Target, molybdopterin biosynthesis protein from the Terrabacteria group: MATMPSIDEWLREAKQDPGFRNCGMYLVHNGTVRETPKAQARGIETDGVAADEKVGGMHFDYDEQRVQAAVEEARALPGIEYVRVWLNRGELELGDDIMLVLIGGDIRPRVIDALQSLVGTIKNECVSEVEKPA

Starting minibinder: QLKGLSEKEFIEELKKAAKEFLKEVEDLSEEEIKEKLRERFEKAAKYLDSPEKAEALYDVSKEEFKGLSVSVRAYFFRMVKEYKRALEAAQ

Folding the sequences together gives this model.
């Protein structure tokens, strides 16, 4: 099982990057394996599974080239000065970290928008994830 | 073209150009789309003569190009950001 990088160390390193001079904030996103199925957490009805179904684990994988392109896209957005991503892979269990994202940029609305876009692109275009019952 | 336009007119012309481009490349490969983006950008660059106009292109393209692959989007936005930074350095 891979170990997620230290958030404190990532923030410290980001503030040593010259772009820190232009950053008004840094935002962190930590994706984790949850017991509630993804469909139920998003409010999507599933036939007969919503009640007591629990997620016991997940197979998670990603396309490295597509992830790098997603990071490059985010780095190119207006106001974005720093982007760093870590992704886990393999057989993950409840509570394991799936991803860590750090974005620094000039103003809050741009940084939030960039995070939403980046995480969305990673999940929709770069990864495969299959939840496993408990 | 883009000369003499108000800010609102300029943004609307950018949206129109983006939509026309999407129709032009509908069935093309990623590499073909990248090449056409480069060609269109080189022709339009002289009309994007301030960092503010380059940023408007970012904003419009972020919305209009959602349907293109992440590889194509990354290619385009890197090109626009490099151009904007060159404009800023020239000021």
């Amino acid at each position: 099982m891979a170990t997620m990088p230290s958030i404190d160390e990532w923030l410290r390193e980001a503030k040593q990057d010259p772009g820190f001079r232009n950053c008004g904030m840094y935002l962190v996103h930590n994706g984790t394996v949850r017991e509630t199925p993804k469909a139920q957490a998003r409010g999507i009805e599933t036939d007969g599974v919503a009640a007591d179904e629990k997620v016991g684990g997940m197979h998670f994988d990603y396309d490295e080239q597509r992830v790098q392109a997603a990071v490059e896209e985010a780095r190119a957005l207006p106001g974005i000065e720093y982007v760093r991503v870590w992704l886990n892979r393999g057989e993950l269990e409840l509570g394991d970290d799936i991803m860590l994202v750090l974005i620094g940029g000039d103003i809050r609305p741009r940084v939030i928008d960039a995070l939403q876009s980046l995480v969305g692109t990673i999940k929709n275009e770069c990864v495969s994830e299959v939840e496993k019952p408990a | 073209q883009l000369k003499g336009l108000s800010e609102k007119e300029f943004i609307e012309e950018l949206k129109k150009a983006a939509k026309e481009f999407l129709k032009e490349v509908e069935d093309l490969s990623e590499e073909e789309i990248k090449e056409k983006l480069r060609e269109r950008f080189e022709k339009a660059a002289k009309y994007l003569d301030s960092p503010e106009k380059a940023e408007a292109l970012y904003d419009v393209s972020k919305e209009e190009f959602k349907g293109l692959s992440v590889s194509v989007r990354a290619y385009f936005f890197r090109m626009v950001k490099e151009y904007k930074r060159a404009l800023e350095a020239a000021q």

All structures, and the effects of all sequence changes, were inferred by computation rather than measured.

Trial 1 was Y58I, which in silico raised affinity for the target. The starting design could not be placed reliably on the target, whereas the variant docked with I58, in binder helix 3, against target loop residue P78. A compact aliphatic side chain may have suited the proline ring better than a bulky tyrosine did. The variant became the template, the best design so far and the basis for the next trial.

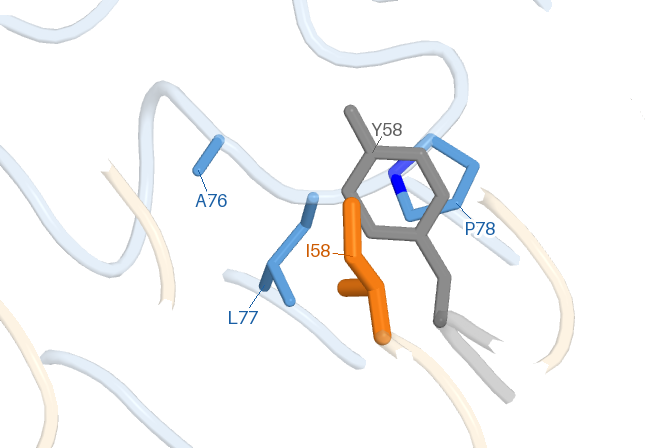
Y58I beside target A76, L77 and P78, with the old side chain gray, the new one orange and target residues blue. In every panel, a dashed line is a polar contact in that particular model; the text follows the consensus of the predictions, so the two can differ.

Trial 2 set V70Y against the template, and predicted binding heavily favored the template. V70, in binder helix 4, had nestled among target R66, A69, A70 and T121, its backbone hydrogen bonded to target E125. Tyrosine left no dependable binding mode, probably because its ring was too large for that space, and was dropped.

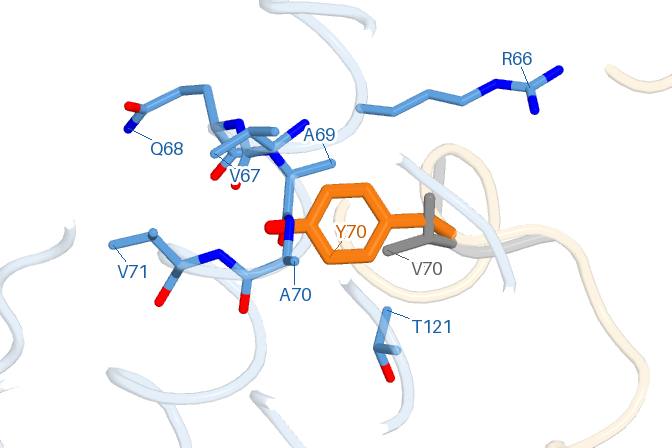
V70Y overlaid on the template's pose, among target residues including R66, A69, A70 and T121.

If A74L were made, trial 3 indicated, binding would probably be severely compromised. A74, one turn further along binder helix 4, had rested on target A69, and the variant could not be docked with confidence. Two facing alanines suggested that the helices ran too close to admit leucine. The template kept A74.

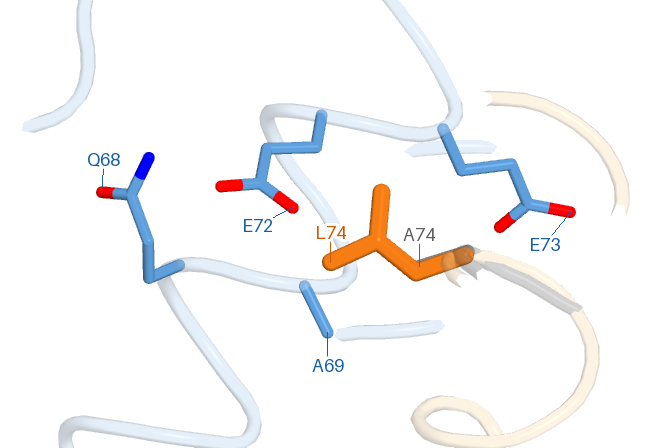
A74L overlaid on the template's pose, with target Q68, A69, E72 and E73.

When F77L was applied in trial 4, modelled binding weakened. In binder helix 4, phenylalanine had lain against target E73, and leucine met both E73 and A76. However, hydrogen bonds disappeared from binder K62 to target S117 and from binder K81 to the backbone of target R75. In this background, the smaller side chain may have shifted how the binder sat. The replacement was not kept.

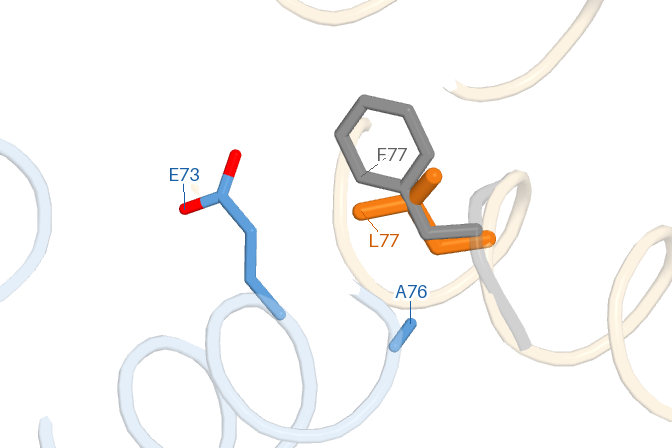
F77L beside target E73 and A76.

In trial 5, S71E was flagged as raising predicted affinity. Serine in binder helix 4 had only grazed target A69. Glutamate reached target R66, lying against it and forming a salt bridge, so its length, its charge or both may have helped. E71 entered the template.

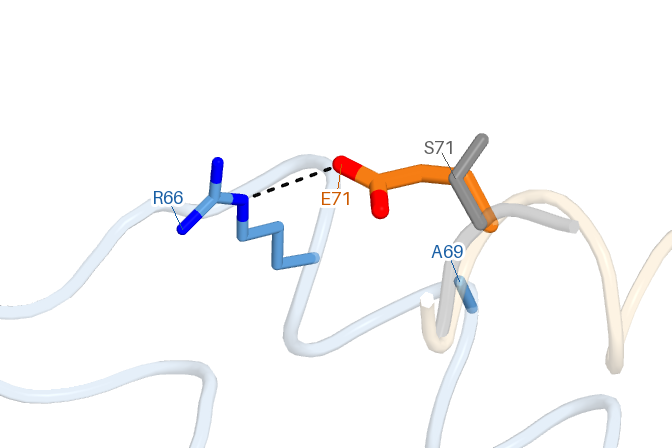
S71E beside target R66 and A69.

Following K19R in trial 6, the complex was predicted to be about equally stable. Neither residue at this position in binder helix 1 made lasting contact with the target, and the positive charge was conserved. The template kept K19.

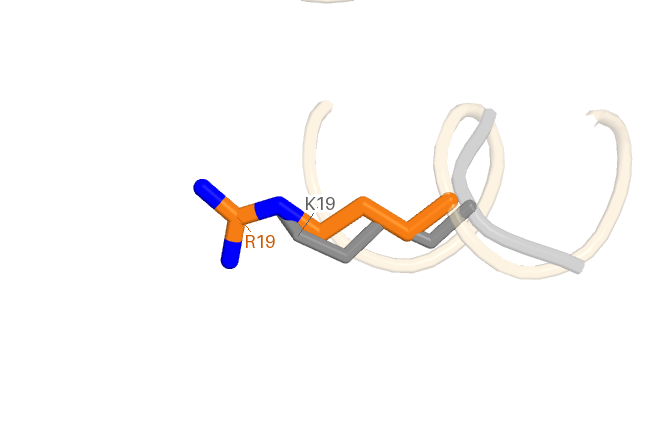
K19R, with no target residue near enough to draw.

Trial 7 was R73N, which in silico lowered affinity sharply. R73 in binder helix 4 had leaned on target E73, formed salt bridges with target E73 and E125, and hydrogen bonded to target T121. The variant had no reliable placement, presumably because short, neutral asparagine could neither span those partners nor complement the two acids. Arginine stayed.

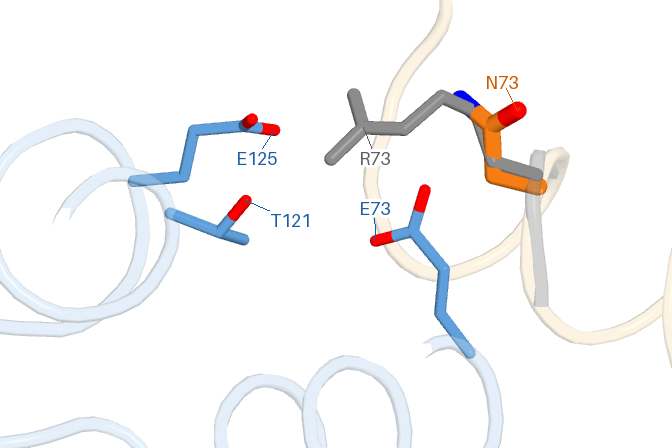
R73N overlaid on the template's pose, with target E73, T121 and E125.

Trial 8 compared D59V/A74R/K81Y with the template, which held a large advantage in predicted binding and was retained. Binder D59, in helix 3, had brushed target P78. In helix 4, A74 had met target A69, while K81 had lain against target R75 and A76 and bonded to the R75 backbone. No convincing complex emerged for the variant. Crowding at binder position 74 would agree with A74L, but none of the three replacements was tested alone.

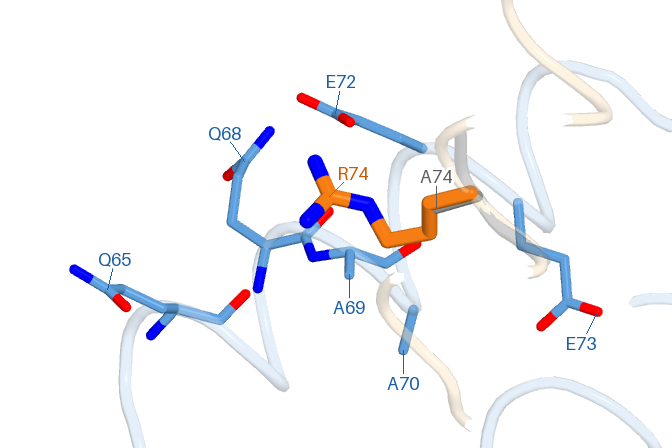
A74R overlaid on the template's pose, with target residues including A69, E72 and E73.

If E55V/D59M/L68G were made, according to trial 9, binding would probably be compromised. In binder helix 3, V55 touched target P78 as glutamate had, and M59 pressed on that proline more fully than aspartate. Binder loop position 68 skimmed target E125 before and after. The hydrogen bond from binder K62 to target S117 was lost, but the contacts did not single out a responsible replacement. All three were dropped.

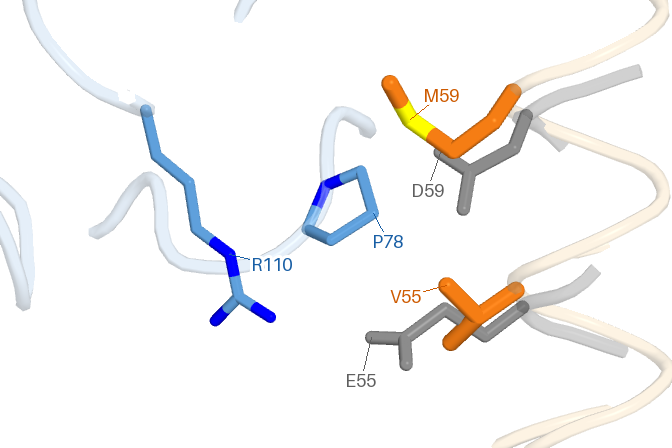
E55V/D59M beside target P78 and R110.

When E71I was applied in trial 10, modelled binding strengthened greatly. Isoleucine gave up the glutamate's salt bridge to target R66 but lay against both Q65 and R66, and E30 in binder helix 2 took over as the arginine's charged partner. The gain plausibly came from covering the nonpolar parts of two target side chains while R66 stayed paired. I71 joined the template.

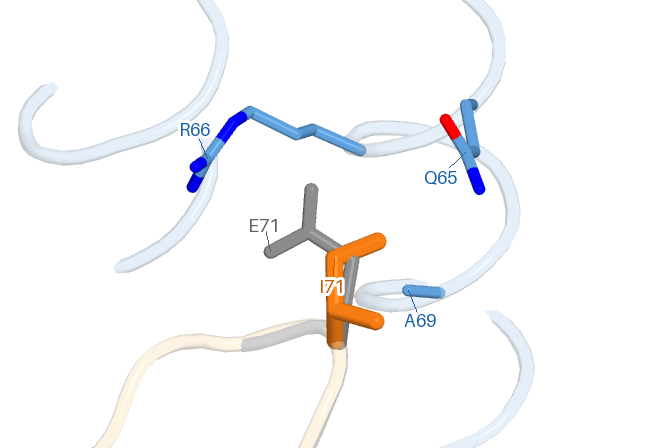
E71I beside target Q65, R66 and A69.

In trial 11, K62H registered as essentially flat in predicted affinity. Lysine in binder helix 3 had rested on target L77, with a salt bridge to target D113 and a hydrogen bond to target S117. Histidine kept the L77 contact and hydrogen bonded to D113. New packing of binder D59 on target P78 and binder F77 on target A76 may have offset the lost polar contacts. The template was unchanged.

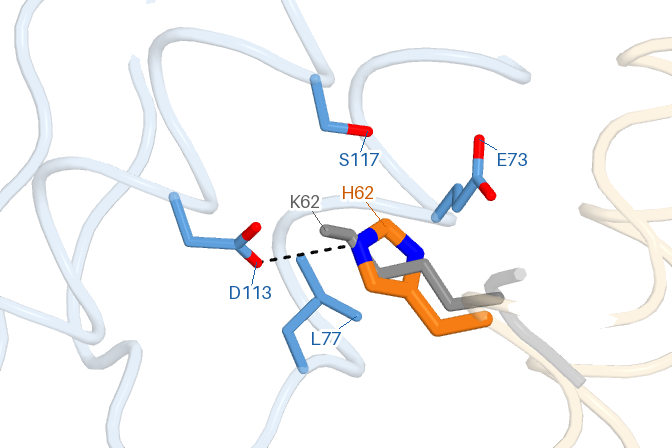
K62H with target E73, L77, D113 and S117.

Following I58V/V70F/F77I in trial 12, the complex was predicted to be far less stable. Binder I58 had lightly touched target A76, L77 and P78, binder V70 had filled its niche by target A69, A70 and T121, and binder F77 had met target E73. The variant found no trustworthy docking and was discarded. An aromatic ring at position 70 was the likeliest cause, given V70Y, although the other replacements could have contributed.

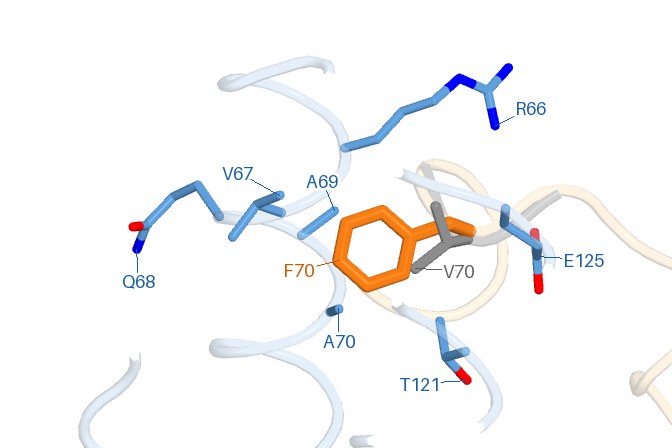
V70F overlaid on the template's pose, among target residues including R66, A69, A70, T121 and E125.

Trial 13 was A17I, which in silico left affinity about where it had been. Neither alanine nor isoleucine at this site in binder helix 1 engaged the target consistently, so the added bulk apparently offered the interface nothing. It was not carried forward.

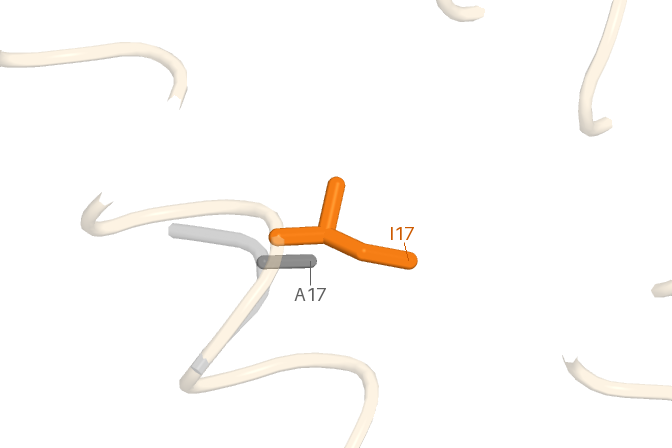
A17I, with no target residue close enough to show.

Trial 14 weighed R78V against the template, and the advantage in predicted binding went to the variant. Arginine in binder helix 4 had only grazed target E72, and valine grazed both E72 and A76. Such light contacts explained little, though shedding a long, flexible side chain with no firm partner on the target may have helped. V78 was adopted.

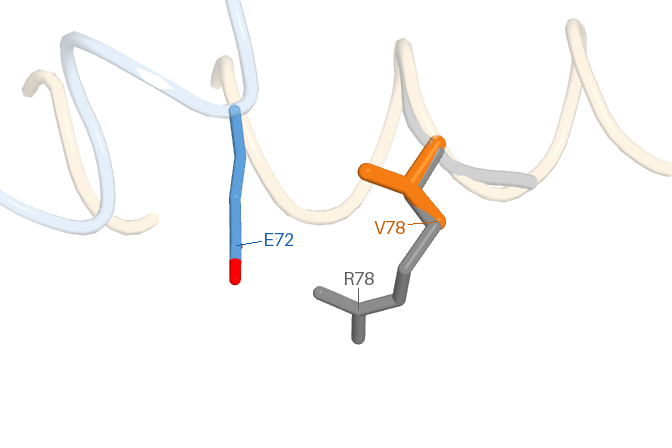
R78V beside target E72.

If the reversal I71E were made, trial 15 suggested, binding would probably suffer. Glutamate restored its own salt bridge to target R66, but the contact with target Q65 and the bridge from binder E30 to R66 both vanished. This mirrored trial 10 and supported the idea that packing from position 71, with charge supplied by E30, was the better arrangement. The template kept I71.

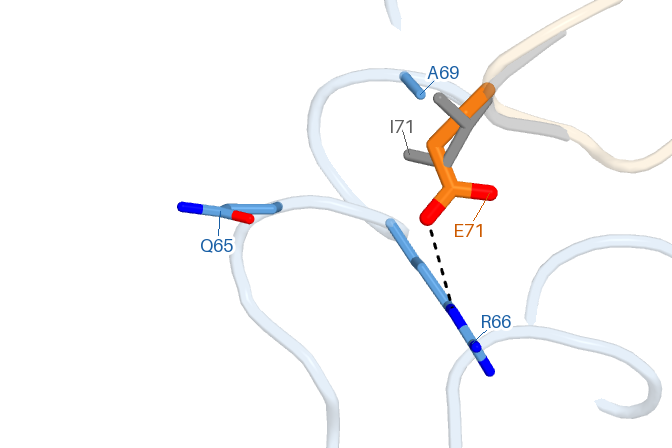
I71E beside target Q65, R66 and A69.

When K62H was applied again in trial 16, now alongside V78, modelled binding remained about the same. Histidine again stayed on target L77 and traded lysine's links to target D113 and S117 for a hydrogen bond to D113, while binder D59 settled against target P78. The S117 bond therefore seemed dispensable. The template stood as it was.

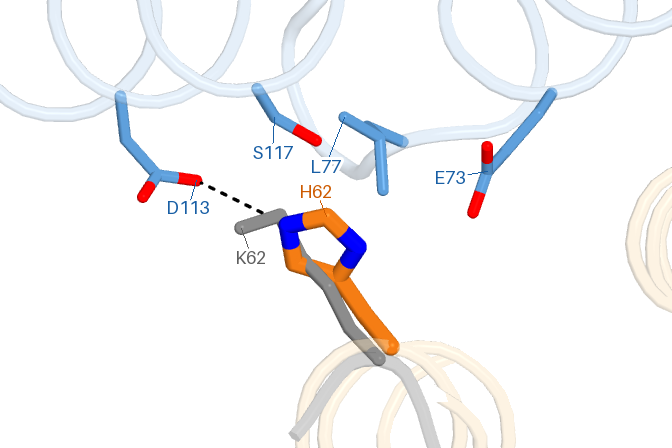
K62H among target E73, L77, D113 and S117.

In trial 17, K43E came back roughly level in predicted affinity. This position in binder helix 2 had no persistent target contact with either charge, which probably explained why reversing it mattered so little. K43 was retained.

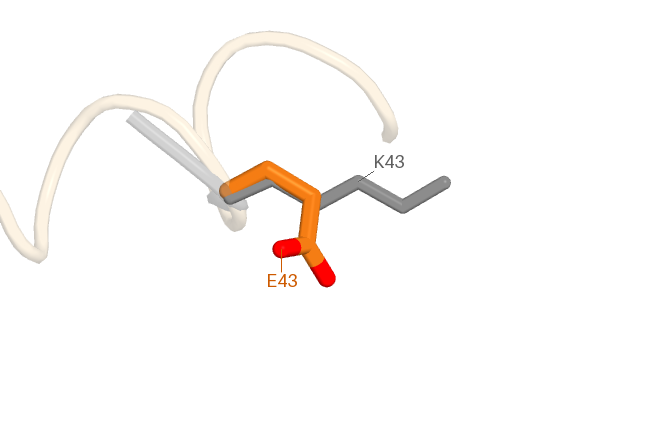
K43E, with no target residue within drawing range.

Following S61A/K62H/F77L in trial 18, the complex was predicted to be more stable. Position 61 in binder helix 3 made no steady contact with the target as serine or alanine. Binder H62 again met target L77 and hydrogen bonded to target D113. At binder position 77, phenylalanine's packing on target E73 gave way to light contact with target E73, A76 and L77. These contacts did not explain the gain. K62H alone had been neutral, F77L had been unfavorable in an earlier template, and S61A was never tried alone, so the credit went to the combination in this background. All three were kept.

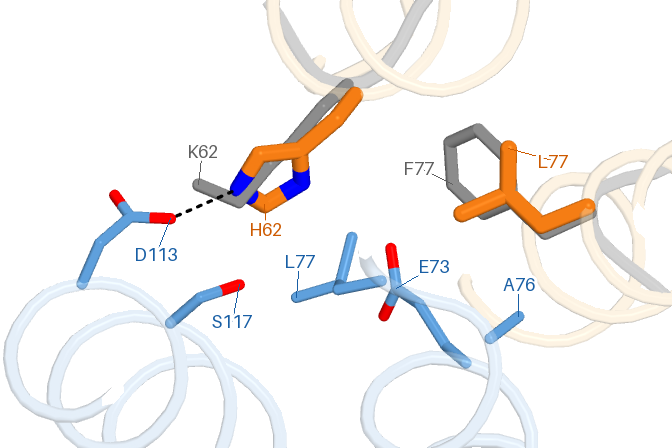
K62H/F77L with target E73, A76, L77, D113 and S117.

That variant was the best overall, with a confidently modelled interface and far better predicted binding than the start. It carried Y58I/S61A/K62H/S71I/F77L/R78V.

Final design: QLKGLSEKEFIEELKKAAKEFLKEVEDLSEEEIKEKLRERFEKAAKYLDSPEKAEALIDVAHEEFKGLSVIVRAYFLVMVKEYKRALEAAQ

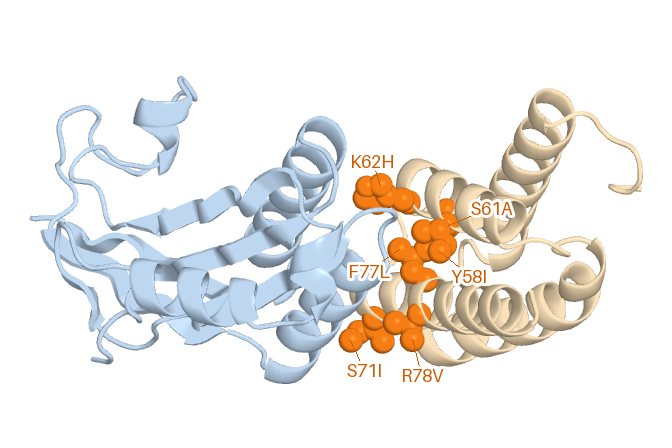
The final complex, with the target pale blue, the binder pale orange and side chains that differ from the start as orange spheres.

Against this target, the predictions favored a close-fitting binder helix 4. It called for compact valine at position 70, alanine at 74 opposite target A69, and arginine at 73 to link target E73, E125 and T121. Isoleucine at 71 covered target Q65 and R66, with binder E30 supplying the opposite charge to R66. Valine was preferred to arginine at 78, and binder K81 held the backbone of target R75. In binder helix 3, the favored design placed aliphatic I58 and acidic E55 on target P78, the latter also pairing with target R110, and either lysine or histidine served at 62 beside target L77 and D113. Leucine at binder position 77 was favored only in the later template, together with A61 and H62. The predictions argued against aromatic rings at 70, bulk at 74 and a short neutral residue at 73, and showed no benefit from single replacements away from the interface.